Side-chain preferences of a minibinder against NifW

The surface that this minibinder covers on NifW, a bacterial nitrogenase-stabilizing protein, is formed mostly by helices, with a short loop near the start of the chain. Aromatic and aliphatic side chains lie among charged and polar ones, and the 64-residue binder rests two helices across them. All structures and binding outcomes described here come from computation, and none has been measured.

The target sequence is: MVAEKTFTEFTKLTDAEDFLKFFNIDYDATFVNVNRLHILKQFSLLIQEVDKVFPDVSETEKLEKYQLALTEAYELFKTSSPLETKLFKVFQEPPKNIVLLDDLVKEAGV

The starting binder sequence is: SEEEKLELIEEVLGMVEDAIRWARRAIREARENGGNMKAVEVATMFARANIRDARILIKQILAQ

This is the structural model for those sequences.
């Protein structure tokens, strides 16, 4: 049974790997294991803003924006300064780049 | 160090608290605004994900 990606299926997920698999994002398992809290924190901040800025888009379009949000959150910690993400201090810090949100907002299809 | 471990655990728990607060706010808003259950589903999903990850990380921190 091949089902379309749905909001209901999305809300049943429970960990960072499941989110990445759901959105077909290639990931490094070791990287995710070390960075899962930061990725989830950033993801949560971005989707909260997506819901605020785009409150009336279809579920499909909303999931597309969530996919971009998770991609951005994942890439932030792979492409940003590793020194800022040094294991101890950066685990809890919110994202420092408002530019990531702007990238999400300007995506095609909105 | 043990001080660093305690600080990490406290920060992990802080993220769980934040997720739970957002879920509870989403519930209150759904009650007030006529049942925006999708927002509740997202917020509670996130709370569950944070709780699971917190358990994993705290166990690892304490095992070091």
């Amino acid at each position: 049974m091949v089902a379309e990606k749905t909001f209901t299926e999305f809300t049943k997920l429970t960990d960072a790997e499941d989110f990445l698999k759901f959105f077909n994002i290639d990931y490094d398992a070791t990287f995710v294991n070390v960075n899962r809290l930061h990725i989830l924190k950033q993801f949560s901040l971005l989707i909260q803003e997506v819901d605020k800025v785009f409150p009336d888009v279809s579920e499909t379009e909303k999931l597309e924006k969530y996919q971009l949000a998770l991609t951005e959150a994942y890439e932030l910690f792979k492409t940003s300064s590793p020194l800022e993400t040094k294991l101890f201090k950066v685990f809890q810090e919110p994202p420092k780049n408002i530019v990531l949100l702007d990238d999400l907002v300007k995506e095609a299809g909105v | 160090s043990e001080e660093e471990k305690l600080e990490l655990i406290e920060e992990v728990l802080g993220m769980v608290e934040d997720a739970i607060r957002w879920a509870r706010r989403a519930i209150r808003e759904a009650r007030e605004n006529g049942g925006n259950m999708k927002a509740v589903e997202v917020a509670t999903m996130f709370a569950r994900a944070n709780i699971r990850d917190a358990r994993i990380l705290i166990k690892q921190i304490l095992a070091q």

Each variant is made from the best design so far and compared with it. The first carries F46L, in the binder's second helix, where phenylalanine lies against target L40, F43, S44 and I47. Predicted binding is essentially unchanged, and the starting design is retained. Leucine trades target L40 for F19 and keeps the other contacts, which suggests that a smaller hydrophobic side chain can serve here without an aromatic ring.

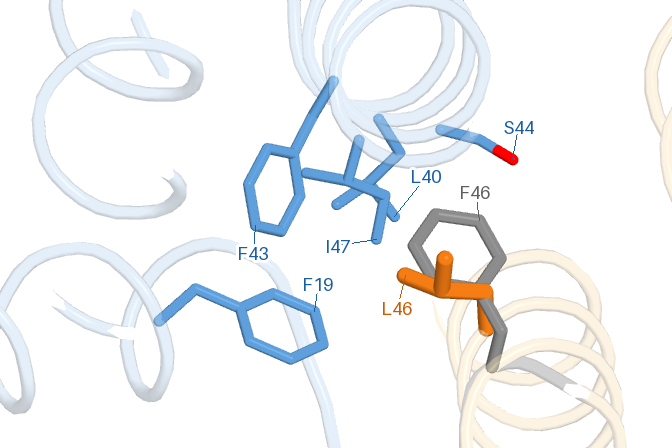
F46L is shown with the old side chain in gray, the new one in orange, and target F19, L40, F43, S44 and I47 in blue. Dashes in these pictures mark polar contacts in a single prediction; the discussion ignores those that don't recur across predictions.

The second variant combines M15F and F46Y. Binder M15, in the first helix, touches target L37 and K41, while F46 occupies the patch just described. The pair ranks worse and is set aside. No reliable bound arrangement emerges, and although the tyrosine hydroxyl might suit a largely nonpolar patch poorly, this variant alone cannot assign the loss to either substitution.

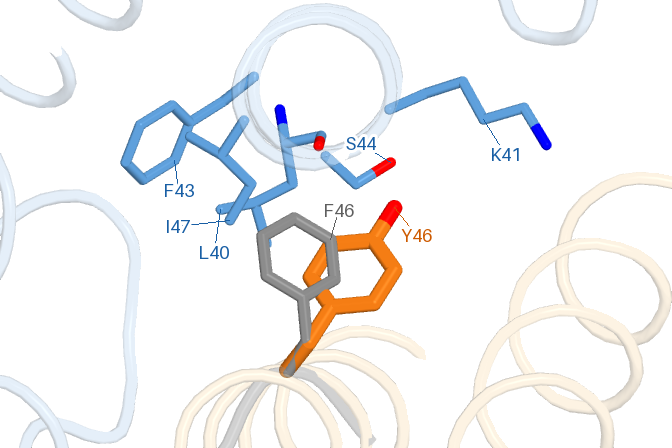
F46Y is shown near target L40, K41, F43, S44 and I47, with the variant laid onto the earlier design's pose.

M15F is then made alone, again replacing the methionine that rests on target L37 and K41. It is predicted to stabilize the complex and is carried forward. Phenylalanine keeps those neighbors and adds target H38, while elsewhere binder Q60 meets target F91. The broad, rigid ring probably covers this surface more fully than a flexible methionine. By inference, F46Y is the liability in the preceding pair.

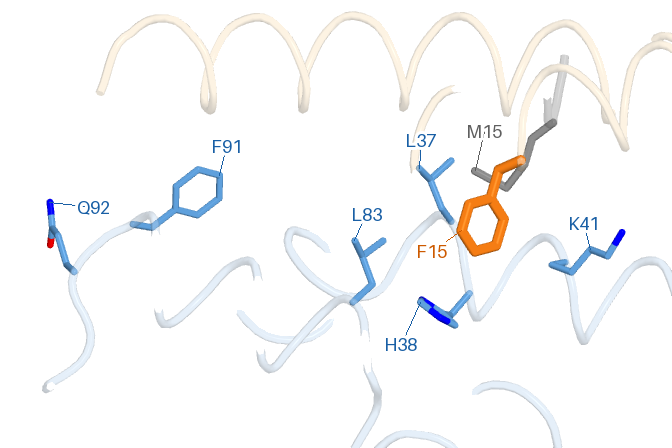
M15F is shown with target L37, H38, K41, L83, F91 and Q92.

F46W puts tryptophan in place of the phenylalanine that contacts target L40, F43, S44 and I47. By the model, this variant is far less likely to bind, so F46 stays. The binder can no longer be placed with confidence, plausibly because the fused rings need more room than the patch provides.

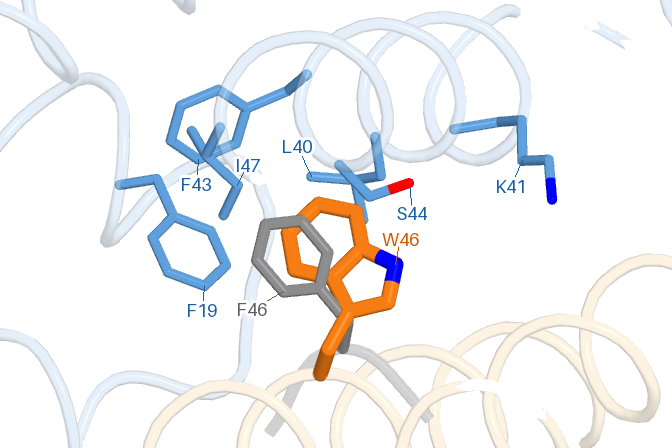
F46W is shown among target F19, L40, K41, F43, S44 and I47.

F46H exchanges the same phenylalanine, on the same stretch of target helix, for histidine. Predicted binding is sharply reduced, and the substitution is dropped. There is no dependable model of its contacts, but excess size is an unlikely cause, since histidine is smaller than phenylalanine. Taken together, the substitutions here suggest a site that needs a nonpolar side chain of moderate bulk.

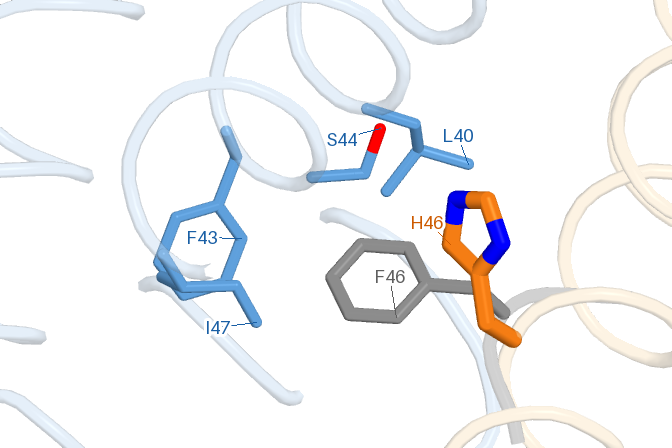
F46H is overlaid on the earlier design's pose beside target L40, F43, S44 and I47.

In the first helix, F15S replaces the ring lying against target L37, H38 and K41 with a small polar group. The variant ranks worse, and F15 is kept. Serine makes no consistent contact with the target, and binder R52 loses a hydrogen bond to target T14. The simplest reading is that serine is too short to cover the surface beneath the ring.

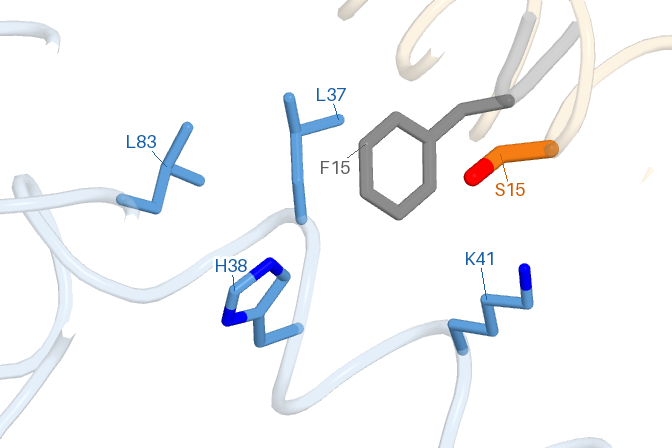
F15S is shown with target L37, H38, K41 and L83.

V42Y alters a valine in the second helix that sits against target F7. This is expected to hurt binding severely and is not adopted. The prediction settles on no trustworthy complex. Tyrosine is much longer than valine and has a polar tip, so crowding or burial of the hydroxyl could be responsible.

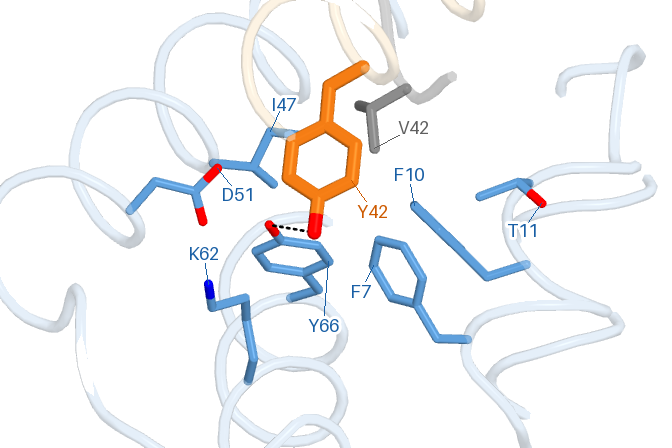
V42Y is shown with target F7, F10, T11, I47, D51, K62 and Y66.

Farther along that helix, D53V replaces an aspartate that touches target R36 and L37 and forms a salt bridge with the arginine. The substitution is predicted to destabilize the complex greatly, so D53 remains. No convincing placement of the binder is found. Valine cannot pair with a positive charge, making the lost salt bridge a likely cause, though its branched shape may also fit poorly.

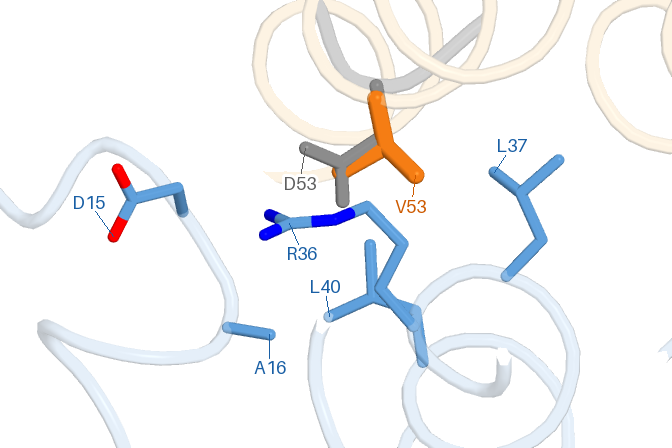
D53V is superimposed on the earlier design's pose with target D15, A16, R36, L37 and L40.

F15W enlarges the first-helix ring that rests on target L37, H38 and K41. The variant ranks far worse, and phenylalanine stays. The modelled complex is too uncertain for its contacts to be read. Since serine also fares poorly, this site appears to have a preferred size, which tryptophan probably exceeds.

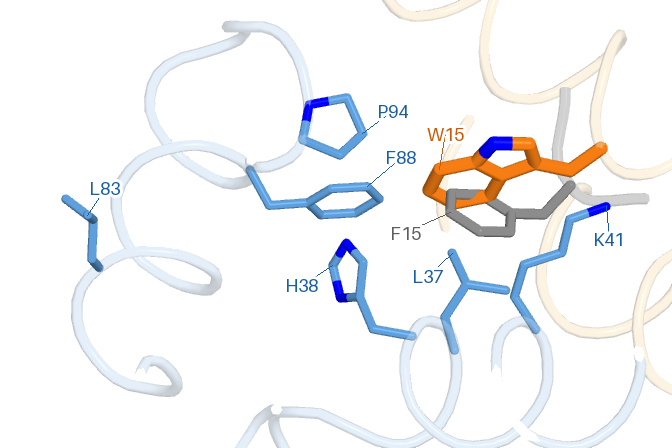
F15W is shown with target L37, H38, K41, L83, F88 and P94.

K38E reverses the charge of a second-helix lysine that rests on target F7 and forms a salt bridge with target E59. Predicted binding is improved, and this becomes the best design so far. Glutamate still touches F7 but now pairs with target K62, while binder A49 and L57 gain contact with target F19 and R36, respectively. Either charge finds a partner here, so the advantage may lie in how the new pairing seats the helix.

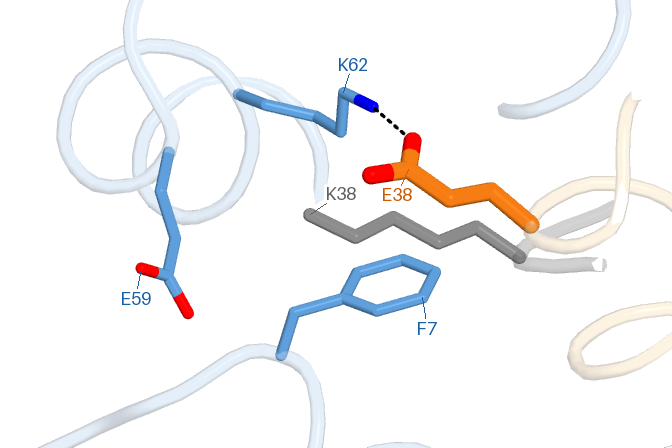
K38E is shown beside target F7, E59 and K62.

R52K changes a second-helix arginine that lies on target loop residues T14 and D15 and forms a salt bridge with the latter. The model rates this variant as more likely to bind, and lysine is carried forward. It preserves those interactions and makes a hydrogen bond to T14. Its compact charged end may fit the loop more easily, but arginine makes such a bond in an earlier design, so the contacts explain the gain only in part.

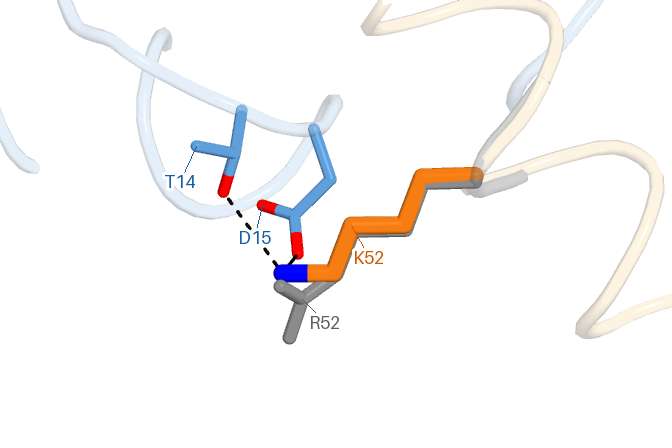
R52K is shown beside target T14 and D15.

F15L substitutes leucine for the phenylalanine, which at this stage touches target L37, H38, K41 and L83. Predicted binding is reduced, so F15 is retained. Leucine stays against target L37 and H38 but no longer reaches K41 or L83. Hydrophobic character alone thus seems insufficient to replace the span of the ring.

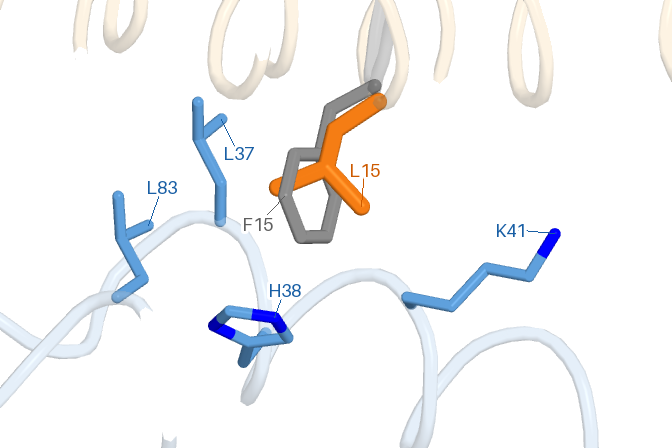
F15L is shown with target L37, H38, K41 and L83.

L8A shortens a first-helix leucine that lies against target K86, L87 and V90. The variant ranks about the same, and the best design so far keeps its leucine. Alanine has no lasting contact with the target, which suggests that the packing at this position contributes little, despite the neighbors that leucine reaches.

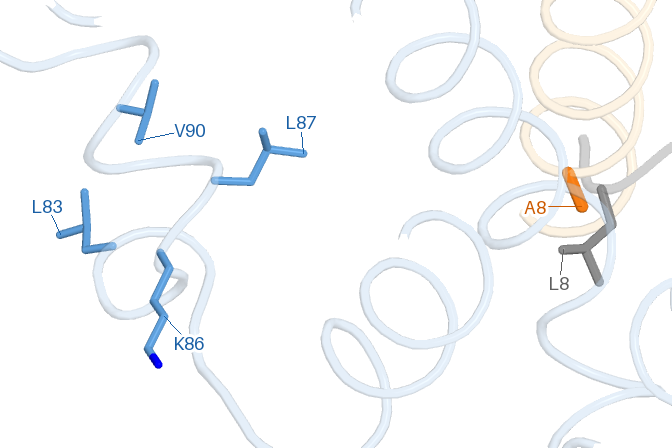
L8A is shown with target L83, K86, L87 and V90.

E2A and V12I are made together in the first helix, where glutamate has no regular target partner and valine touches target L37. The pair is expected to help binding, and both substitutions are carried forward. Alanine likewise makes no regular contact, whereas isoleucine keeps target L37 and also reaches L83. Its extra carbon may fill a small gap between these leucines, but alanine could contribute through charge or helix stability, and the variant does not separate the two.

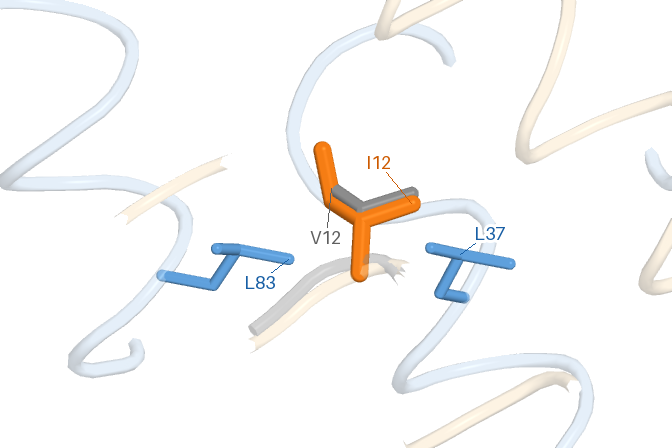
V12I is shown beside target L37 and L83.

I12V is paired with A54G, restoring valine where isoleucine touches target L37 and L83 and altering a second-helix alanine that only grazes L37. The combination is predicted to destabilize the complex, and neither substitution is kept. Valine loses target L83, glycine remains at the fringe of L37, and binder E4, K5 and L8 lose their contacts with target K89, V90 and K86, respectively. This fits a role for isoleucine in seating the first helix, although glycine tends to weaken helices and could also account for the result.

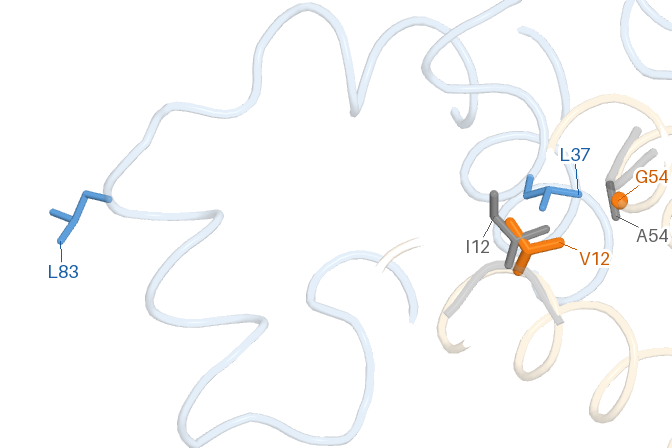
I12V and A54G are shown with target L37 and L83.

K52H replaces the lysine that forms a hydrogen bond with target T14 and a salt bridge with target D15. Predicted binding is about unchanged, and lysine stays. Histidine touches D15 but makes neither polar interaction. The contacts do not explain this tolerance, and they caution against crediting lysine's advantage over arginine to its hydrogen bond.

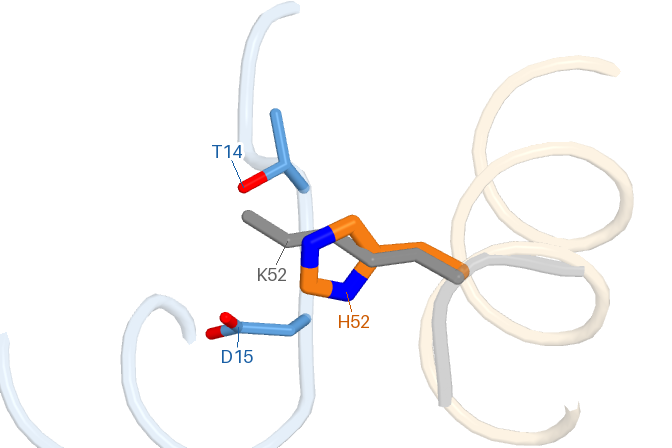
K52H is shown beside target T14 and D15.

The best design overall carries E2A, V12I, M15F, K38E and R52K. It ranks far better than the starting design, and its interface is predicted with confidence.

Its sequence is: SAEEKLELIEEILGFVEDAIRWARRAIREARENGGNMEAVEVATMFARANIKDARILIKQILAQ

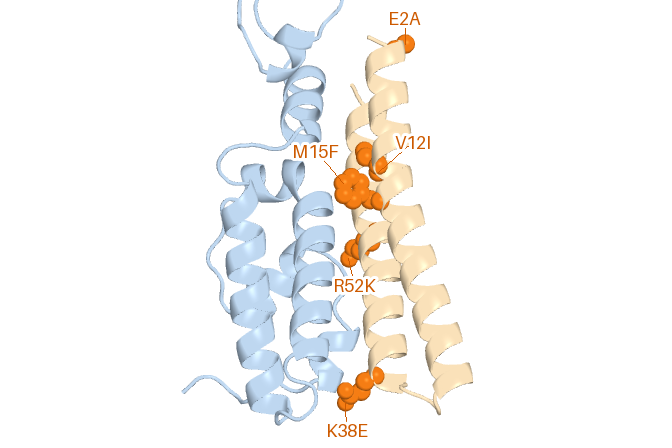
The whole final complex is shown with the target in pale blue, the binder in pale orange, and the side chains that differ from the start as orange spheres.

Against NifW, the predictions favor nonpolar side chains of well-matched size on both binder helices. Position 15 does best with phenylalanine over target L37, H38 and K41, while methionine, leucine, serine and especially tryptophan rank lower. Position 46 accepts phenylalanine or leucine against target F43, S44 and I47, and position 42 prefers compact valine to tyrosine beside target F7. Isoleucine at position 12, reaching target L37 and L83, appears favorable, though it is only assessed alongside other substitutions. Position 8 tolerates alanine.

Among the binder's charged positions, the predictions favor aspartate at 53, paired with target R36, and glutamate at 38, paired with target K62. At position 52, beside the target loop, lysine ranks above arginine and histidine does about as well as lysine. The substitutions most strongly disfavored by the model are tryptophan at 15 or 46, histidine at 46, tyrosine at 42 and valine at 53, and tyrosine at 46 is probably also best avoided.